# Designing a minibinder, swap by swap

The target is a Roadblock/LAMTOR2 domain-containing protein from Archaea.

Target sequence: MKPENIVKIIEANVGKLAVEAIYVIDTSFKIWASKGEIKGDILGYYRKFPLATMNVGSLVHDKKSFLIKTTERTGVIVVMKEEHHTMMAAANLKNRINALSEMYKLDKIVEILEKEGKS

Starting binder: SLVDEVEFEDLQEFAVLMAEYVKKRSKDKKNVQKYINKFKKAKTKEELKKALKDFAPSPGGDYELVQQNFLPN

Backbone model:
């Protein structure tokens, strides 16, 4: 599974018109794929959460964005265009993320990145 | 949508993976298996898109999953 495909899967499940940005990150907050402008203040906010030890499917959110742990070693940050869409989008994606991970075998991204020597 | 943004070979793989997931949880596994076979036999995005459109409302299918992930709005 390529990181760019994870961006597309997440976007399809949140709604293309509702999303301002998506960042696929590892537990060190390195960005493996993204859509939209990279916002350092948003990345900085989510660094305080223990992504490495969070359970897959765990959700934390702010007013206009949220972070979900997608696999053992990855998470996704979604930035919404409108604040009032954030909680519903986050809840809907949280309810689906374990199924999406199992369905599309999202854990395979770790194998690809380890093969390429990227970290 | 995945149909618009993903190359045929990857899209075909995703359709089969989705349908295998649905089959495990479906009350009509035979119908879902019929569509898994159709997805595997598709040779073009258009054939695959047609099969996905037919699968979504079919017995044992998952309309919301297919519409949300695969098909354009």
């Amino acid at each position: 599974m390529k990181p760019e495909n994870i961006v597309k899967i997440i976007e399809a499940n949140v709604g293309k018109l509702a999303v301002e940005a998506i960042y696929v990150i590892d537990t060190s907050f390195k960005i493996w794929a993204s859509k939209g402008e990279i916002k350092g203040d948003i990345l900085g906010y989510y660094r305080k959460f223990p992504l490495a030890t969070m359970n897959v499917g765990s959700l934390v959110h702010d007013k206009k964005s949220f972070l979900i742990k997608t696999t053992e070693r990855t998470g996704v940050i979604v930035v919404m265009k409108e604040e009032h869409h954030t909680m519903m989008a986050a809840a809907n994606l949280k309810n689906r993320i374990n199924a999406l991970s199992e369905m599309y075998k999202l854990d395979k991204i770790v194998e690809i990145l380890e093969k390429e020597g990227k970290s | 949508s995945l149909v618009d943004e993903v190359e045929f070979e990857d899209l075909q793989e995703f359709a089969v993976l989705m349908a295998e997931y649905v089959k495990k949880r479906s009350k009509d596994k035979k119908n879902v298996q019929k569509y898994i076979n159709k997805f595997k036999k598709a040779k073009t995005k258009e054939e695959l898109k047609k099969a996905l459109k037919d699968f979504a409302p079919s017995p044992g299918g998952d309309y919301e999953l297919v519409q949300q992930n695969f098909l354009p709005n």

All structures and binding changes here are computed from modelled interfaces, not measured.

## 1. Leu2Arg

Problem: What does Leu2Arg do in the binder's opening loop?

Solution: It is predicted to impair binding severely. Leu2 rests against target Lys8 and Ile9, while the variant has no reliable pose. Arginine probably sacrifices hydrophobic packing and brings positive charge near the lysine.

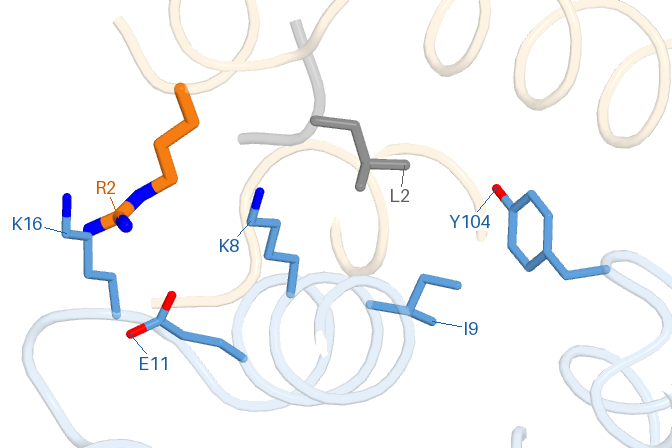
Leu2Arg overlaid on the earlier pose near Lys8 and Ile9, with the old side chain gray, the new orange and target residues blue. Only one of the repeated predictions is pictured each time, with dashes for its possible hydrogen bonds; a bond that most other predictions lack is treated as absent in the text.

## 2. Lys34Phe

Problem: How does Lys34Phe fare in the binder's second helix?

Solution: The calculation favors it, and it joins the running best. Neither side chain steadily touches the target, so contacts do not explain the gain.

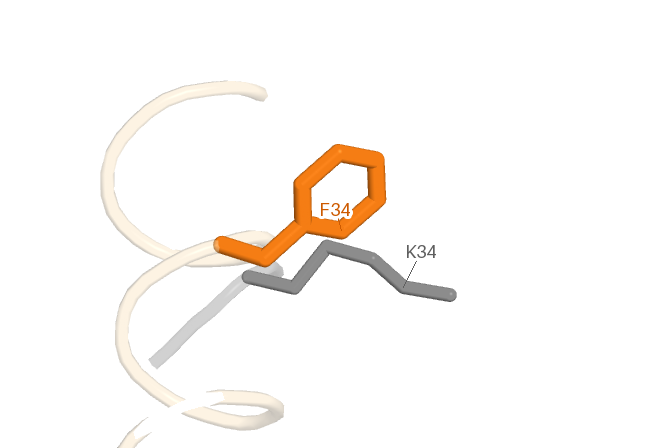
Lys34Phe, with no target residue close enough to draw.

## 3. Gln68Asp

Problem: What follows from Gln68Asp in the binder's fourth helix?

Solution: It is computed to be highly unfavorable. Gln68 hydrogen-bonds to target Arg96 and the Ala12 backbone; the variant's placement is uncertain. Aspartate could complement arginine, but is shorter and lacks an amide donor, so it may not bridge both.

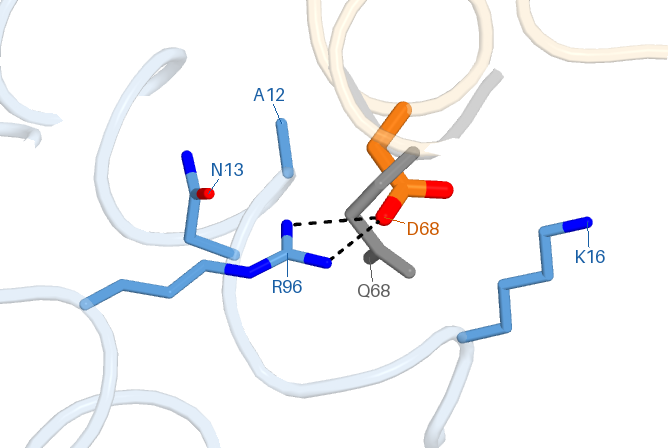
Gln68Asp near target Ala12 and Arg96.

## 4. Met18Ser

Problem: What about Met18Ser in the binder's first helix?

Solution: The calculation strongly disfavors it. Met18 packs against target Met103, a nonpolar contact that small, polar serine probably cannot supply. No dependable pose emerges.

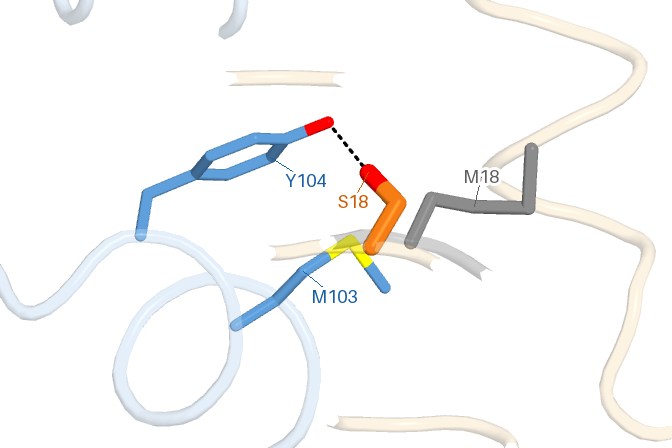
Met18Ser beside target Met103 and Tyr104.

## 5. Tyr21Asn

Problem: One turn further along, what does Tyr21Asn do?

Solution: It is predicted to be highly deleterious. Tyr21 lies against target Glu102 and Met103. Asparagine offers much less surface, which may explain why the variant cannot be placed reliably.

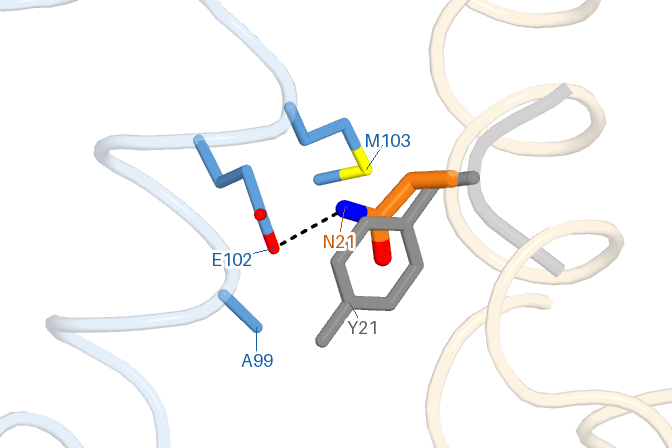
Tyr21Asn beside target Glu102 and Met103.

## 6. Glu5Asp and Phe14Trp

Problem: How does Glu5Asp in the opening loop combine with Phe14Trp in the first helix?

Solution: The pair is computed to be very unfavorable. Glu5 contacts target Lys8 and forms a salt bridge with Lys16, while Phe14 touches target Met1, Asn5 and Tyr104. Shorter reach or greater bulk could account for the variant's uncertain pose.

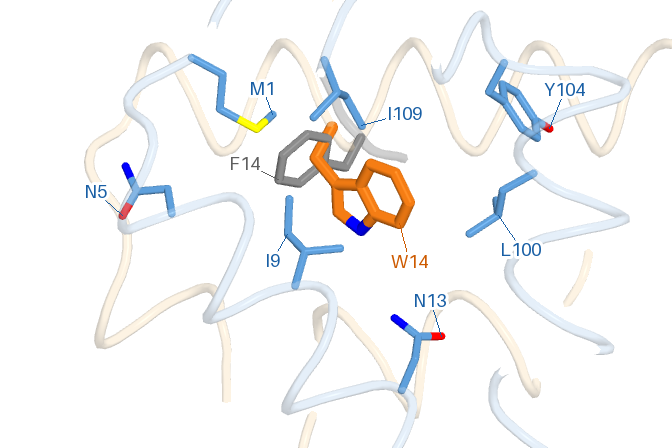
Phe14Trp near target Met1, Asn5 and Tyr104.

## 7. Leu17Lys and Met18Arg

Problem: What happens with neighboring swaps Leu17Lys and Met18Arg?

Solution: Predicted binding is greatly impaired, with no trustworthy pose. Leu17 packs against target Tyr104 and Lys105, and Met18 against Met103. Positive charges plausibly suit this patch poorly, though neither swap is isolated.

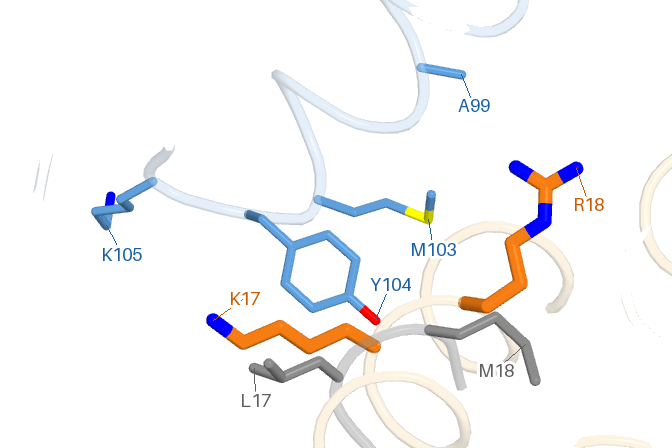
Leu17Lys and Met18Arg near target Met103, Tyr104 and Lys105.

## 8. Leu2Val

Problem: How does the opening loop respond to Leu2Val?

Solution: The calculation heavily disfavors it, leaving the pose unresolved. Valine is hydrophobic but may be too short to reach target Lys8 and Ile9. Taken with Leu2Arg, this suggests that both shape and nonpolar character matter.

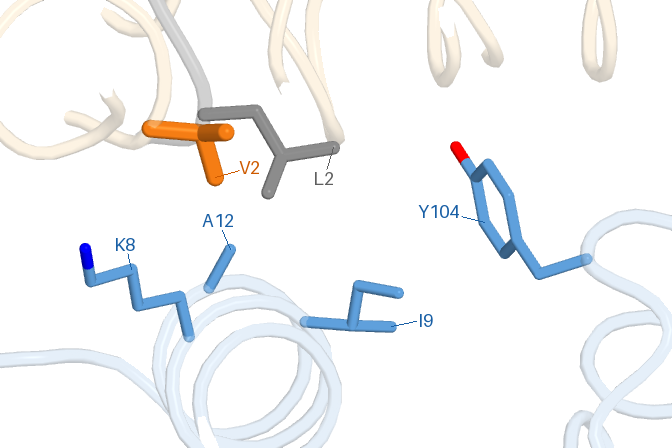
Leu2Val beside target Lys8 and Ile9.

## 9. Asn69Thr

Problem: What does Asn69Thr change in the fourth helix?

Solution: It is predicted to impair binding. Threonine preserves the hydrogen bond to target Asn13, but binder Val6 loses target Lys8 and binder Leu17 loses target Lys105. The cost may lie in that distant packing.

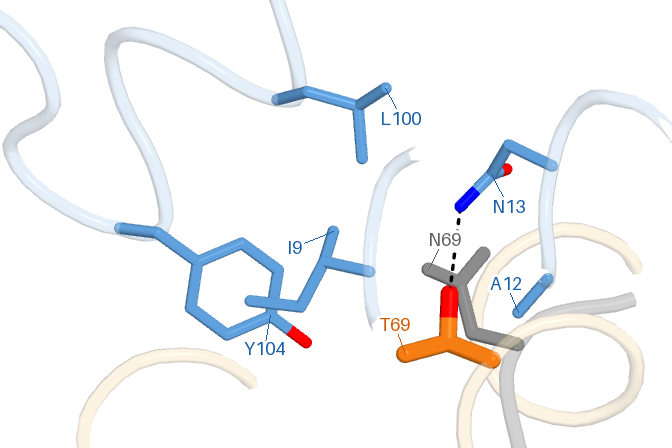
Asn69Thr near target Asn13.

## 10. Leu17Val and Leu65Glu

Problem: How do Leu17Val in the first helix and Leu65Glu in the fourth fare together?

Solution: They are predicted to be severely deleterious. Leu17 meets target Tyr104 and Lys105, and Leu65 meets Met103; the variant has no credible pose. Shortening one leucine or charging the other could disrupt this packing.

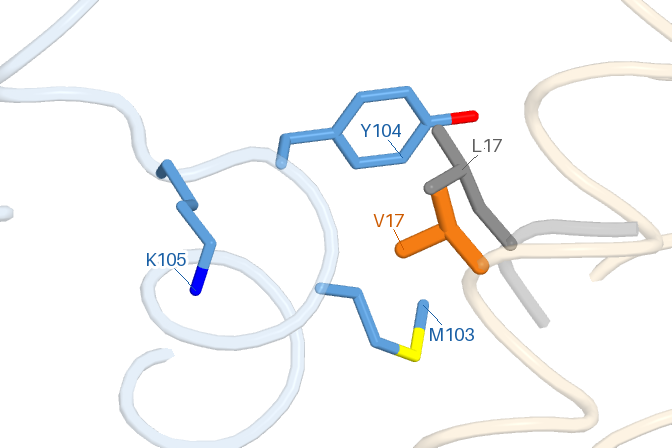
Leu17Val near target Tyr104 and Lys105.

## 11. Asp10Thr and Leu17Val

Problem: What if Leu17Val comes with Asp10Thr, also in the first helix?

Solution: This pairing is computed to be unfavorable, and its pose is doubtful. Neutral threonine cannot reproduce Asp10's salt bridge with target Lys2, and valine may pack less well than leucine. Their separate effects remain unknown.

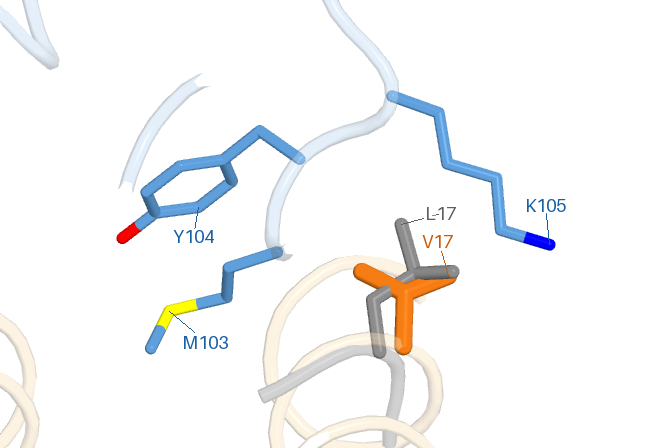
Leu17Val beside target Met103, Tyr104 and Lys105.

## 12. Asp10Asn and Asn69Gln

Problem: What comes of combining Asp10Asn with Asn69Gln?

Solution: The calculation disfavors them sharply and finds no reliable pose. The first swap removes the charge that pairs with target Lys2; the second lengthens the side chain bonded to target Asn13. Either could be responsible.

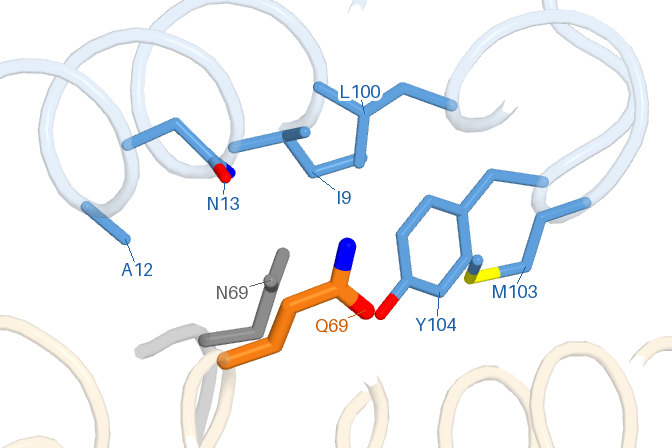
Asn69Gln overlaid on the earlier pose near target Ala12 and Asn13.

## 13. Phe14Tyr

Problem: What does adding a hydroxyl through Phe14Tyr do?

Solution: It is predicted to be deleterious. The ring keeps target Tyr104 but trades Met1 and Asn5 for Ile9 and Met103. New contacts from binder Val6 to target Asn5 and binder Glu7 to target Lys2 apparently do not compensate.

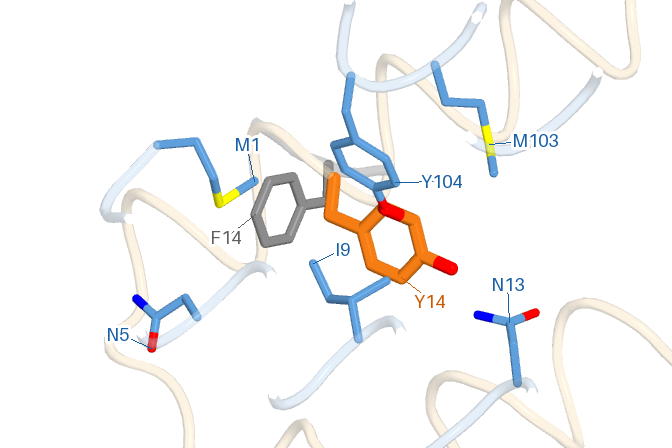
Phe14Tyr among target Met1, Asn5, Ile9, Met103 and Tyr104.

## 14. Val3Leu and Phe14Met

Problem: How does Val3Leu in the opening loop fare with Phe14Met?

Solution: Together they are predicted to improve binding, and both enter the running best. Met14 retains target Met1, Asn5 and Tyr104 and adds Ile9, perhaps because a flexible chain fits better than a ring. Binder Glu13 gains target Met1, and binder Glu5 moves away from like-charged target Glu11. Position 3 has no steady contact before or after, but its contribution cannot be excluded.

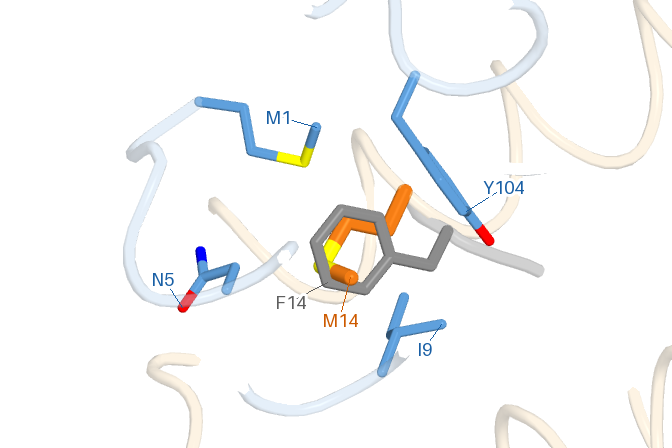
Phe14Met among target Met1, Asn5, Ile9 and Tyr104.

## 15. Met18Glu and Gln68Asp

Problem: What results from introducing the acids Met18Glu and Gln68Asp?

Solution: They are computed to be strongly unfavorable. Glu18 still packs against target Met103 and Tyr104 and adds a hydrogen bond to the latter, but burying its charge may be costly. Asp68 only grazes target Arg96, losing glutamine's hydrogen bond, and binder Leu17 loses target Lys105.

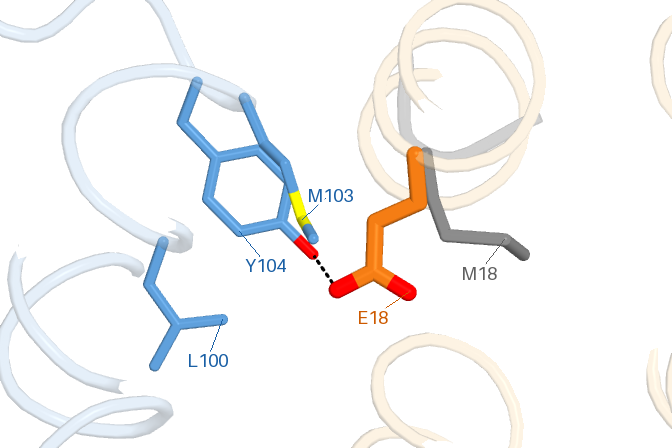
Met18Glu beside target Met103 and Tyr104.

## 16. Val6Leu and Glu7Asp

Problem: What do Val6Leu and Glu7Asp do in the opening loop?

Solution: They are predicted to be beneficial, and the running best takes both. Position 6 switches from target Asn5 to Lys8, while position 7 gives up a marginal contact with target Lys2. The pose shifts: binder Glu5 loses Lys8 and Met14 loses Asn5, but binder Tyr63 and Gln67 hydrogen-bond to target Tyr104, with Gln67 also touching Leu100. This reseating may explain the gain.

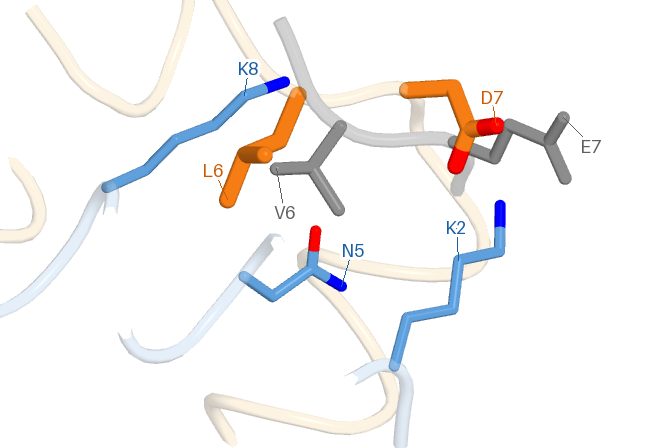
Val6Leu and Glu7Asp near target Lys2, Asn5 and Lys8.

## 17. Met18Glu and Pro57Asn

Problem: How does Met18Glu fare alongside the loop swap Pro57Asn?

Solution: The pair is predicted to impair binding greatly. Glu18 keeps target Met103 and gains a salt bridge to Arg96 and a hydrogen bond to Tyr104. However, the pose shifts, breaking binder Asp10's bridge to target Lys2 and packing by binder Met14 and Leu17. New polar contacts apparently fail to offset this. Position 57 has no steady contact either way, though losing proline could alter its loop.

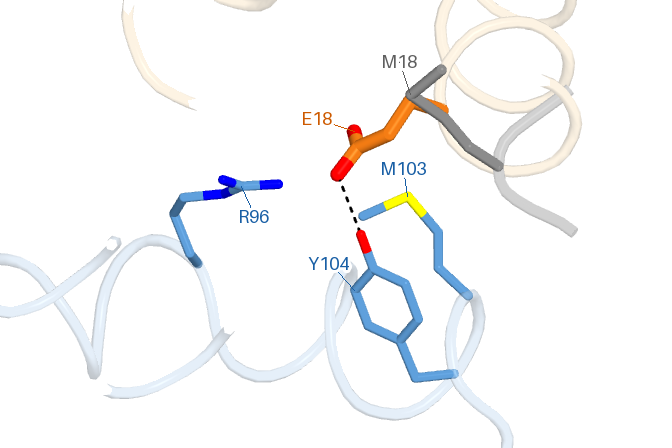
Met18Glu near target Arg96, Met103 and Tyr104.

## 18. Leu17Arg and Leu71Arg

Problem: What happens with Leu17Arg plus Leu71Arg in the binder's tail?

Solution: The calculation strongly disfavors them, and the pose becomes uncertain. Leu17 packs against target Met1, Tyr104 and Lys105, and Leu71 against Ala99 and Leu100. Arginine probably suits these largely nonpolar contacts poorly, though the blame cannot be divided.

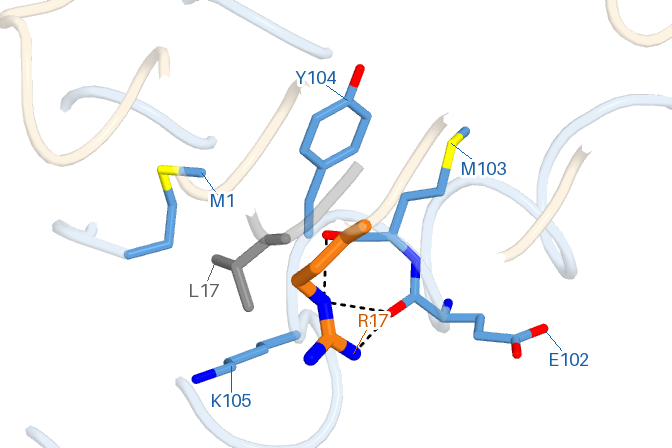
Leu17Arg near target Met1, Tyr104 and Lys105.

## What this target wants

The best design is variant 16, carrying Val3Leu, Val6Leu, Glu7Asp, Phe14Met and Lys34Phe. It is predicted to bind far better than the start, with a confidently modelled interface.

Final binder: SLLDELDFEDLQEMAVLMAEYVKKRSKDKKNVQFYINKFKKAKTKEELKKALKDFAPSPGGDYELVQQNFLPN

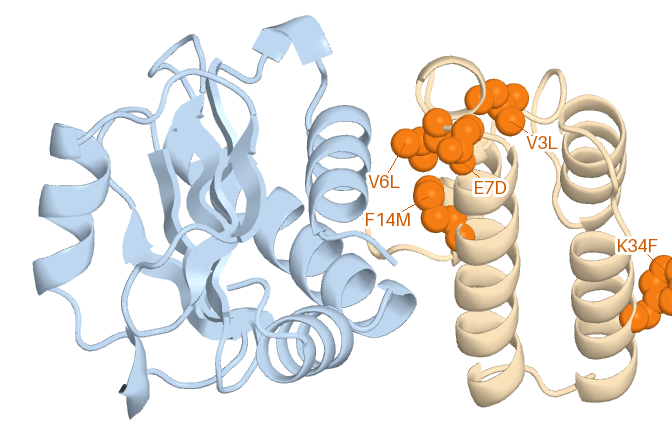
The final complex, with the target pale blue, the binder pale orange and changed side chains as orange spheres.

The predictions favor substantial hydrophobic side chains over two target patches. Binder Leu2, Leu6 and Met14 cover the region around target Met1, Lys8 and Ile9. Binder Met14, Leu17, Met18, Tyr21 and Leu71 cover the stretch from target Ala99 to Lys105.

Polar contacts complete the modelled interface. Binder Glu5, Asp10 and Arg25 pair with target Lys16, Lys2 and Glu102, respectively, while binder Tyr63 and Gln67 hydrogen-bond to target Tyr104. The predictions also favor keeping binder Gln68 and Asn69, although their earlier hydrogen bonds do not feature in the final model.

They argue against shrinking or charging the packing residues, enlarging the ring at binder position 14, or neutralizing Asp10, although several of these lessons rest on paired swaps. Extra polar contacts are no guarantee of better predicted binding when packing is lost elsewhere.